Changing a minibinder against a COQ10 START domain protein

The target is the Coenzyme Q-binding protein COQ10 START domain-containing protein from unclassified Candidatus Omnitrophota.

Target sequence: MAFFGKKKSAQPAAPKIKEKIIHHFVFLEMPIELVAAAVMPWGEAPWWPTKGCSIKYVRKTPGDLQVGTKFRQKILRLLAPSWDIEVAQFIPERQLQFKFLNGPLKGYEDIKLEWRYNGTRVDYELHYQPRGLLNMIIWPILGQKNYDNSIKVVFAAFKEHIAKIYKEQQEKTF

Starting binder: MELTRDERIRLLAEEPPNEDGRPVLFDYVAADGTILHYVADPNPNVPQVSEEEFEELLRRYAR

The two are predicted to dock like this:
């Protein structure tokens, strides 16, 4: 929880003009196991949006998700870059963290789940900045808007998916 | 002990503000599938906002 408002400093890379931080949480009146089942296959899940989202994850390391599992993150636009990311932290039903290994950006994507208040809290945090001087100029002009918009579409799809699945489960129990 | 939705929203809103004093934006997905959007700030209110307004606040405070 220290990441979500306890950092009282200009030192974190977050206040740097070039660094981008996306921080969002969702609370769900649902069991953590159900929510985790949707979150842990991040990027690979059937609910991952295809409309309005140009971000795609392609698995490079076969097998169960674990620290060290690698993906290729692709931007589905003409001449757009792709790059490698790696699972940096993995705690089943509690945390999934990816780090950027190469490409135009450096940073990390961190997803945490927590059972509290008789429901599930999902915290999403994405920190990124351009890698190198050339990308400090190019990324804000050519890449950033589409990337940030795609992330918002992913969250919309996630919320809709979870709401739909849980509603279907409740209807099935009758 | 069962918490009501209003109690949950107030407890979630009492989380510390972000580092820059930005309001805390969160979604609430109810058991019936309803999706609600909330803004928690240092003020005493936790106003519900429209989806459009929430997306605008996300753009404003994520950048």
């Amino acid at each position: 929880m220290a990441f979500f408002g306890k950092k009282k400093s200009a030192q974190p890379a977050a206040p740097k003009i070039k660094e981008k931080i996306i921080h969002h949480f969702v609370f769900l009146e649902m069991p953590i196991e159900l929510v985790a089942a949707a979150v842990m296959p991040w990027g690979e899940a059937p609910w991952w949006p295809t409309k309005g989202c140009s971000i795609k994850y392609v698995r490079k390391t076969p097998g169960d998700l674990q620290v060290g599992t690698k993906f290729r993150q692709k931007i589905l636009r003409l001449l757009a870059p792709s790059w490698d990311i790696e699972v940096a932290q993995f705690i089943p039903e509690r945390q999934l963290q990816f780090k950027f290994l190469n490409g135009p950006l450096k940073g990390y994507e961190d997803i945490k789940l927590e059972w509290r208040y008789n429901g599930t809290r999902v915290d999403y945090e994405l920190h990124y900045q351009p890698r190198g001087l050339l990308n400090m100029i190019i990324w804000p002009i050519l890449g950033q808007k589409n990337y940030d918009n795609s992330i918002k579409v992913v969250f919309a799809a996630f919320k809709e998916h979870i709401a739909k699945i849980y509603k279907e489960q409740q209807e099935k129990t009758f | 002990m069962e918490l009501t939705r209003d109690e949950r929203i107030r407890l979630l809103a009492e989380e510390p503000p972000n580092e820059d004093g930005r309001p805390v934006l969160f979604d609430y997905v109810a058991a019936d599938g309803t999706i609600l959007h909330y803004v928690a700030d240092p003020n005493p209110n936790v106003p519900q906002v429209s989806e459009e307004e929430f997306e605008e606040l996300l753009r404003r405070y994520a950048r």

Every structure and outcome here is a computed prediction, and none has been measured in the lab.

1. What happens when the binder takes L11F in its first helix and Y28R in its first strand? A large predicted loss. L11 lies against the target's Y117, while Y28 rests on the target's F27 and E29 and hydrogen-bonds to the latter. Extra bulk at 11 or losing the ring at 28 could disturb that fit, but the mutant has no reliable placement to inspect. The starting binder stays.

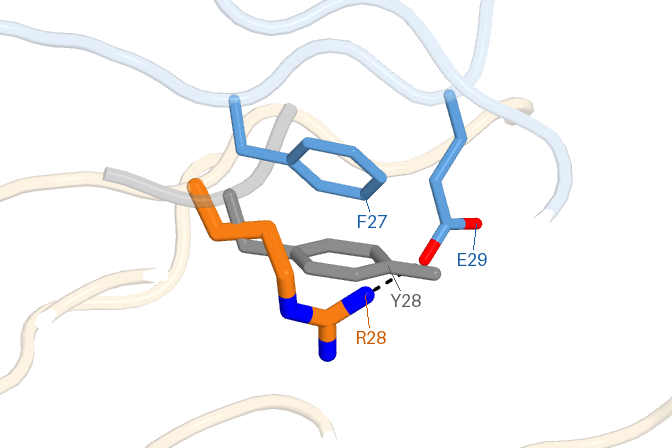
Y28R beside the target's F27 and E29, with the old side chain gray, the new one orange and target residues blue. Here and below, any dashes link polar atoms that lie close in one sampled model; only those that persist from model to model count as bonds in the text.

2. How does P47E, in the binder's third strand, fare? It gives a predicted gain and becomes the best design so far. Neither proline nor glutamate keeps contact with the target here, and the binder's D27 and F54 actually lose their contacts with the target's H24. The contacts do not explain the improvement.

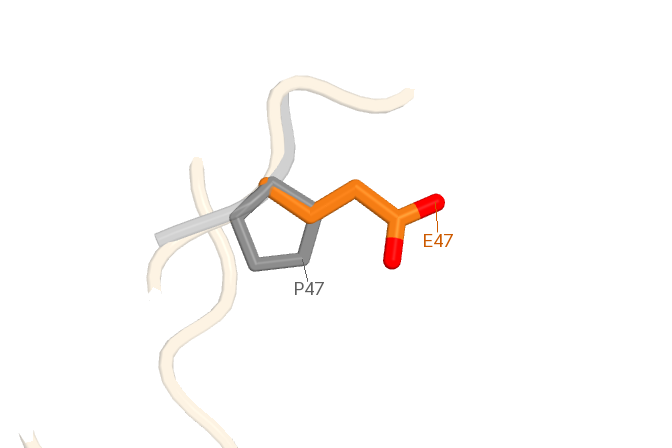
P47E, with no target residue near enough to draw.

3. What comes of L12Y and E15Q in the first helix, A31D in a loop and E55K in the second helix? The predicted loss is large, and all four are dropped. L12 normally nestles among the target's F25, F27 and Y117, and E15 forms a salt bridge with the target's R116. Glutamine gives up that charge, while D31 and K55 could meet like charges at the target's E29 and K152. Without a dependable model of the complex, these remain suspects.

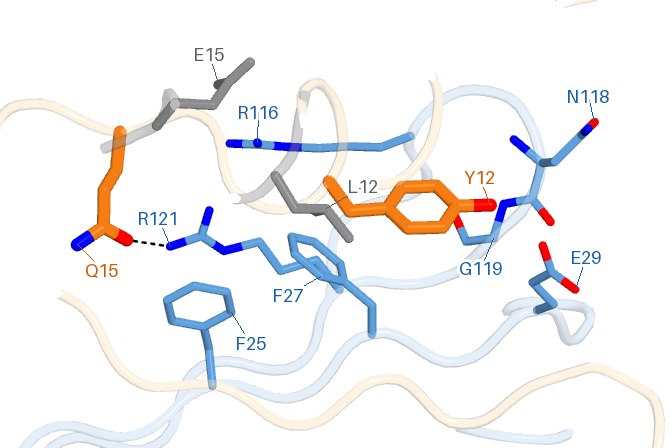
L12Y and E15Q among target residues including F25, F27, R116 and R121.

4. What about L3A near the binder's N-terminus, with R59V in the second helix? The pair brings a large predicted loss and is set aside. Valine removes a positive charge close to the target's K152, which looks helpful, but alanine has less surface than leucine to offer the target's Y117. No convincing binding arrangement emerges, and the two effects cannot be separated.

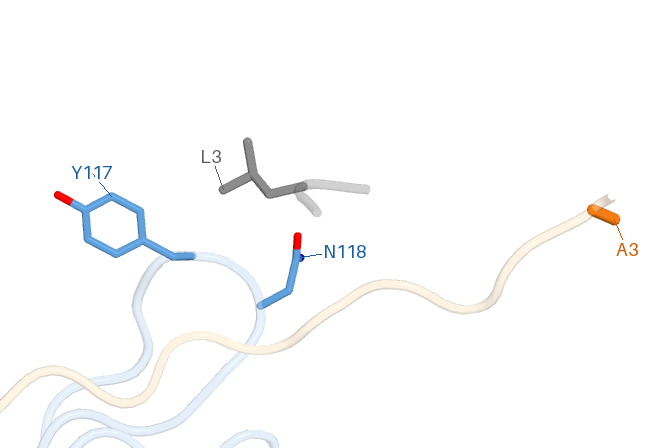
L3A, laid onto the earlier design's pose, near the target's Y117 and N118.

5. How does the binder respond to P16S in the first helix and A62G near the C-terminus? With a predicted gain, so both carry forward. P16 only grazes the target's R121, whereas serine hydrogen-bonds to it, and G62 now brushes the target's K20 and I22. A small polar residue suits an arginine neighbor, making the new bond a plausible contributor, though neither change is tested alone.

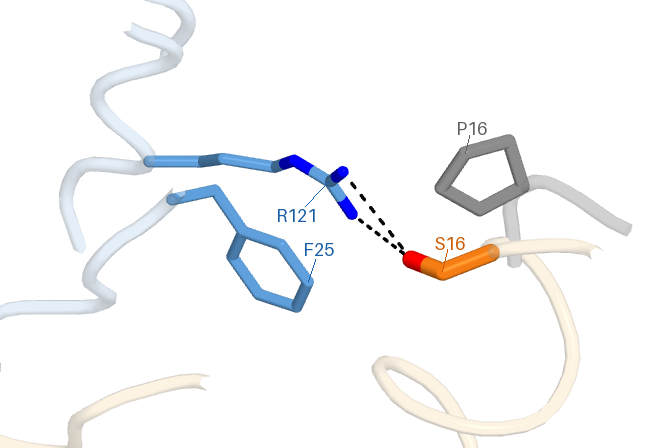
P16S with the target's F25 and R121.

6. What does P44L do in the third strand? It produces a large predicted loss and is not kept. P44 has no lasting contact with the target, yet the leucine mutant cannot be placed with confidence. The contacts offer no reason why.

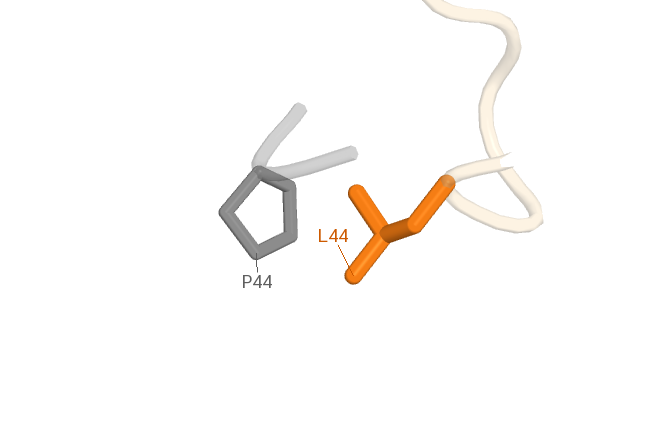
P44L laid onto the earlier design's pose, with no target residue in drawing range.

7. Where do E19P, L25E, I35A and L58H, scattered along the binder, lead? To a large predicted loss, leaving the best design so far in place. In the second strand, I35 reaches the target's K159 and E160, but the shorter alanine reaches only K159. Positions 19, 25 and 58 lose their light touches on the target's H23, F25 and H24, and the binder's V29 leaves the target's A163. Several small losses may add up.

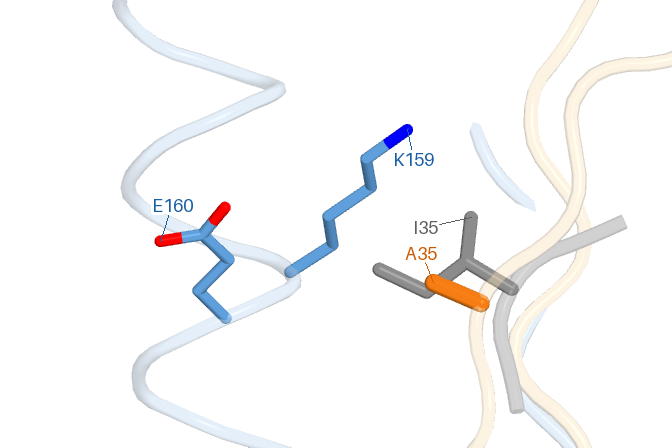
I35A next to the target's K159 and E160.

8. What if E15K in the first helix joins L25K, F26M and A30R in the first strand? The result is a large predicted loss, and none is retained. E15 pairs with the target's R116 and R121 and hydrogen-bonds to its Y117. Lysine instead sits close to the like-charged R121 and bridges to the target's D123. The binder shifts, and although M26 and R30 pick up contacts, its R5 and R8 lose their salt bridges to the target's E29. The charge reversal is a likely contributor.

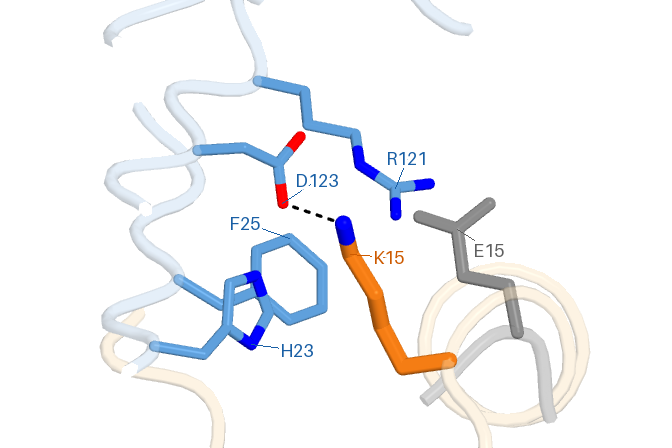
E15K near the target's H23, F25, R121 and D123, with the old binder laid onto the new pose.

9. How do R5Q and R8K in the first helix combine with V29T and H37S in the strands? They make a large predicted loss and are discarded. Q5 gives up the salt bridge to the target's E29, and K8 keeps its own bridge but leaves the target's F27. T29 preserves the backbone hydrogen bonds while losing the target's M30 and A163, perhaps because threonine is more polar than valine. Position 37 stays out of contact.

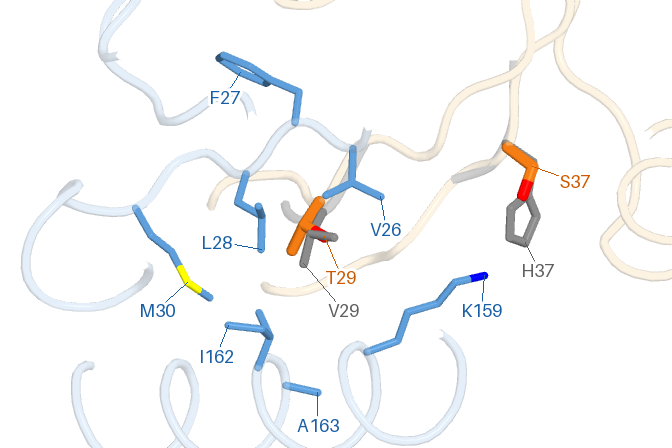
V29T and H37S, with target residues including L28, M30 and A163.

10. What is the effect of M1Q, E2A and E19Q in loops, plus Y28F in the first strand? The prediction is essentially unchanged, so the best design so far stands. Phenylalanine still covers the target's F27 and E29 but lacks the hydroxyl that bonds to E29. The other three positions had little or no contact to lose. This suggests the ring at 28 matters more than its hydroxyl.

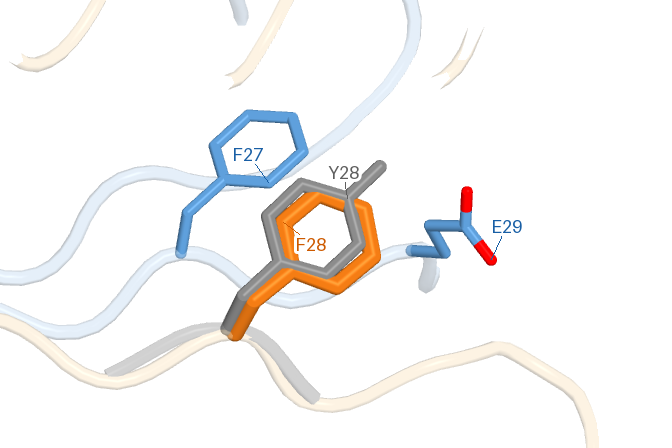
Y28F against the target's F27 and E29.

11. What follows from D6E and I9V in the first helix, P17K in a loop and D27E in the first strand? A predicted gain, and all four are adopted. Only position 27 meets the target. The longer glutamate keeps the backbone bonds to the target's F25 and F27 and the salt bridge to K159, while letting go of H24 and V26. Elsewhere, the binder's E15 settles against the target's R116, and its E55 gains a salt bridge to the target's K152. Those additions may help, but no single change can claim them.

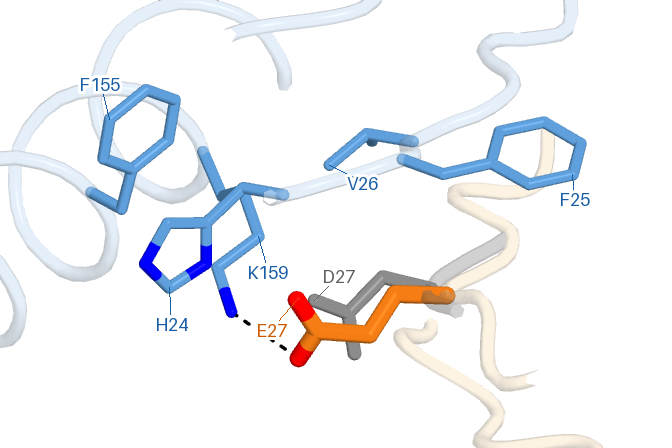
D27E with the target's H24, F25, V26, F155 and K159.

12. How about L11M and E15W in the first helix, V29N in the first strand and R63D at the C-terminus? A large predicted loss rules this set out, with no trustworthy complex to examine. Tryptophan cannot replace E15's salt bridges to the target's R116 and R121. Asparagine also puts a polar group where valine lies against the target's L28. Either could be costly, as could disturbing L11's fit on the target's Y117.

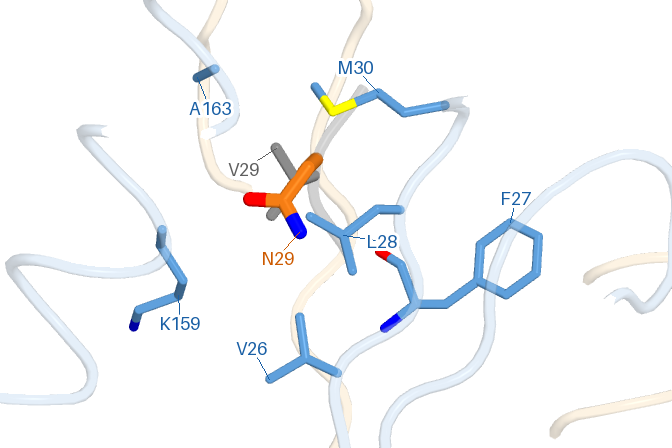
V29N, laid onto the earlier design's pose, near target residues including L28 and K159.

13. What do L3I and three neighboring strand changes, F26Y, E27D and Y28W, do together? They cause a large predicted loss and go no further. Both larger rings keep their positions' contacts, but I3 only skims the target's Y117, and the binder's R8 leaves the target's F27. D27 retains the salt bridge to the target's K159 but loses backbone bonding to F25. Aspartate made that bond in earlier designs, so the surrounding changes may be disturbing the strand.

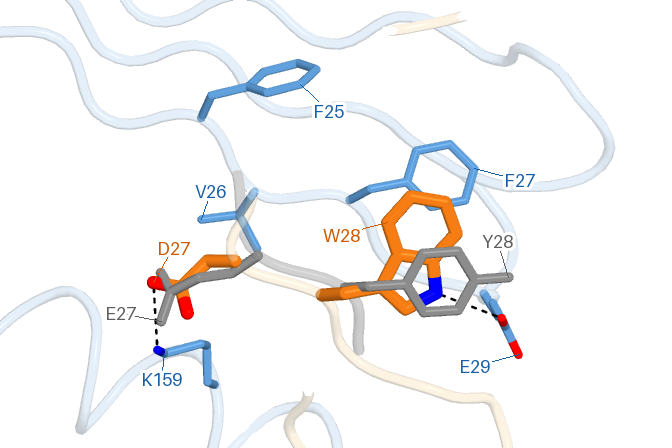
E27D and Y28W with the target's F25, V26, F27, E29 and K159.

14. What happens with L3P and N18R in loops, and P44L and Q48E in the third strand? This mutant shows a predicted gain and is now the best design so far. Proline keeps position 3 against the target's Y117, and the other three make no sustained target contact. The binder's R8 adds a hydrogen bond to the backbone of the target's N118, and its R63 reaches the target's I21. A stiffer N-terminus might help seat the helix. P44L was a large predicted loss alone, so its effect appears to depend on context.

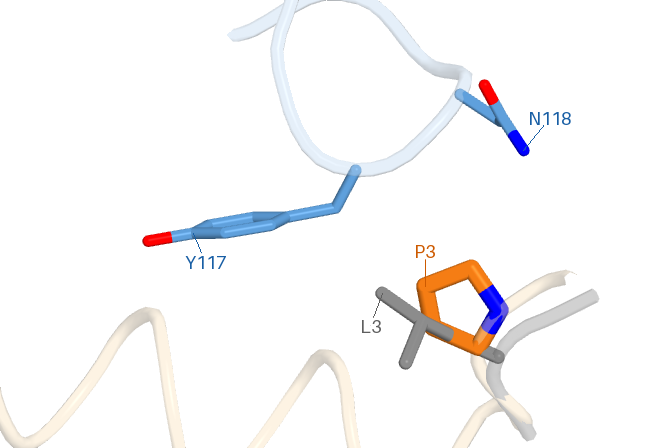
L3P beside the target's Y117 and N118.

15. How do E27Q in the first strand and D32E in the following loop turn out? As a predicted loss, so neither stays. Glutamine preserves the backbone pairing but trades the salt bridge with the target's K159 for a hydrogen bond. E32, unlike the shorter aspartate, comes close to the target's negative E29. Weaker attraction and added repulsion could both play a part.

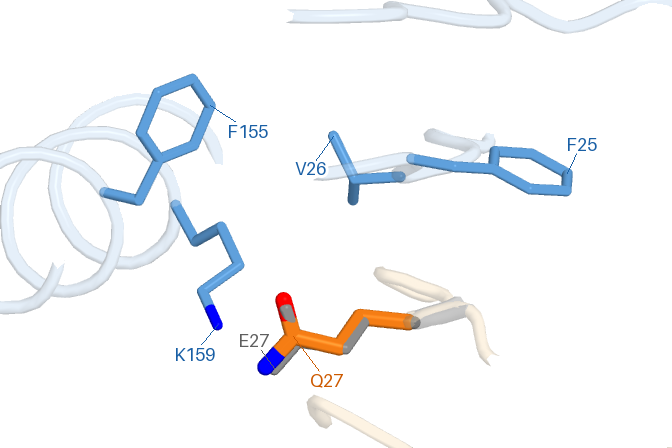
E27Q with the target's F25, V26, F155 and K159.

16. What does A31P do, just past the first strand? It makes no real predicted difference, and alanine remains. Proline has no backbone NH to donate, and the hydrogen bond to the target's E29 disappears. Its ring instead rests against the target's E29 and Y166, which may offset the missing bond.

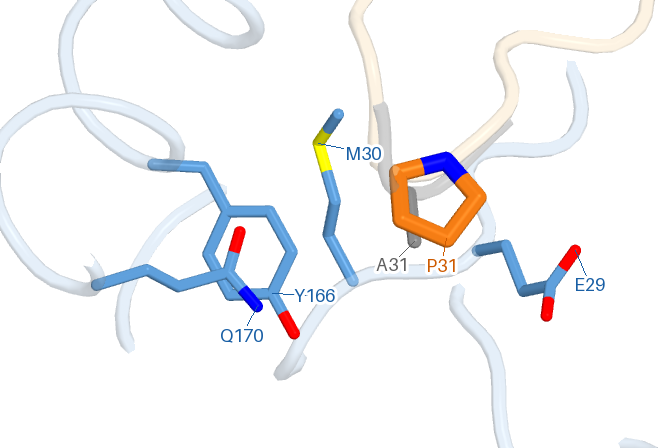
A31P near the target's E29, M30, Y166 and Q170.

17. What about E15F in the first helix with L25K, E27P and A30P in the first strand? The predicted loss is large, the placement is uncertain, and the set is rejected. F15 removes the charge facing the target's R116 and R121, and P27 removes the one facing its K159. Proline at 27 also cannot donate a backbone hydrogen bond, so it would be expected to disrupt pairing with the target's strand.

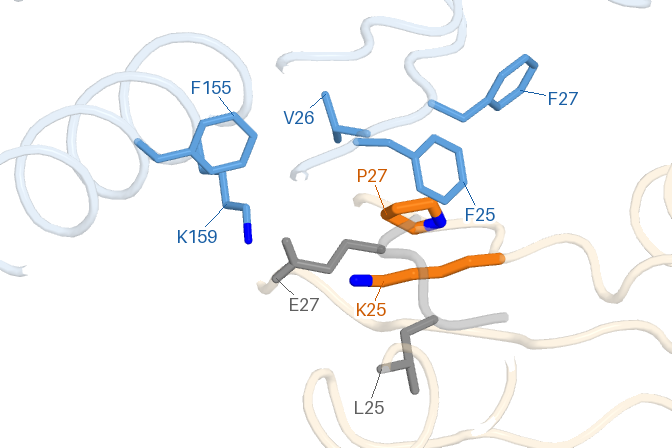
E27P and L25K with the target's F25, V26, F27, F155 and K159.

18. How does the binder fare with P3V, L12W in the first helix, and F26V and Y28V in the first strand? It takes a large predicted loss, and the changes are dropped. V3 leaves the target's Y117, though both strand valines keep their neighbors. W12 loses the target's F25 and spreads toward R116 and R121. The binder's E15 no longer bridges to R121, and its E27 loses backbone bonding to F25. Tryptophan may be crowding a site that leucine fits.

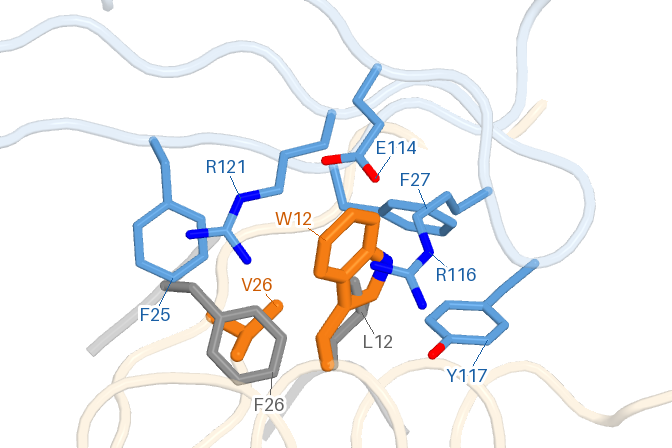
L12W and F26V among target residues including F25, F27, R116, Y117 and R121.

19. What comes of E2R and P3L at the N-terminus, R8N in the first helix and E47R in the third strand? A predicted loss, so the best design so far is kept. N8 still touches the target's F27 and Y117 and hydrogen-bonds to N118, but it loses arginine's salt bridge to E29 and its bond to the Y117 backbone. R2 also leaves the target's N118, while L3 stays on Y117. The shorter, neutral residue at 8 is a plausible cause, though it is not isolated.

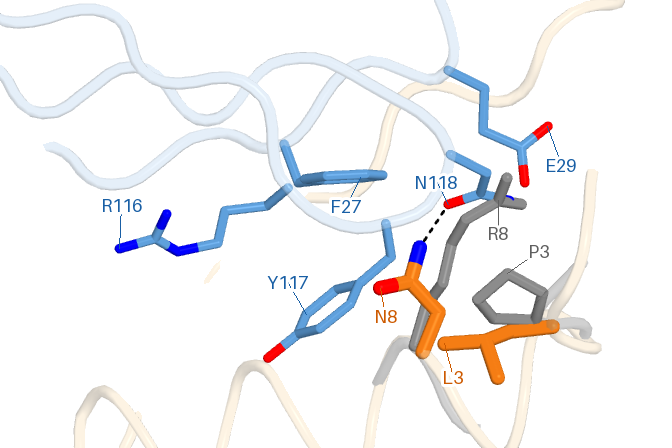
R8N and P3L with the target's F27, E29, R116, Y117 and N118.

The best design overall is mutant 14, a large predicted gain over the start with a confidently modelled interface. It carries L3P, D6E, I9V, P16S, P17K, N18R, D27E, P44L, P47E, Q48E and A62G.

Final binder: MEPTREERVRLLAEESKREDGRPVLFEYVAADGTILHYVADPNLNVEEVSEEEFEELLRRYGR

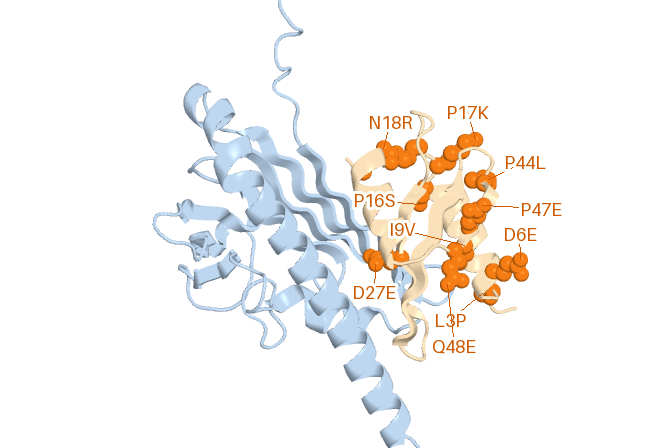
The final complex, with the target pale blue, the binder pale orange and side chains that differ from the start as orange spheres.

The predictions favor a binder whose E27 and V29 pair backbone to backbone with the target's strand at F25, F27 and E29. Around that pairing, they favor nonpolar side chains on the target's aromatic patch of F25, F27 and Y117: proline or leucine at 3, leucines at 11 and 12, valine at 24, and aromatic rings at 26 and 28. Valine at 29 and isoleucine at 35 cover the target's L28 and K159.

Complementary charges surround the patch. The favored design sets R8 against the target's E29, E15 against R116 and R121, E27 against K159 and E55 against K152, with S16 adding a hydrogen bond to R121.

The predictions argue against removing those charges, adding bulk at 12, making 29 polar or putting proline in the paired strand, although these warnings all come from combined changes. Phenylalanine at 28 and proline at 31 appear tolerated. Positions away from the target, such as 44 and 47, can also move the prediction, so they should not be assumed free to change.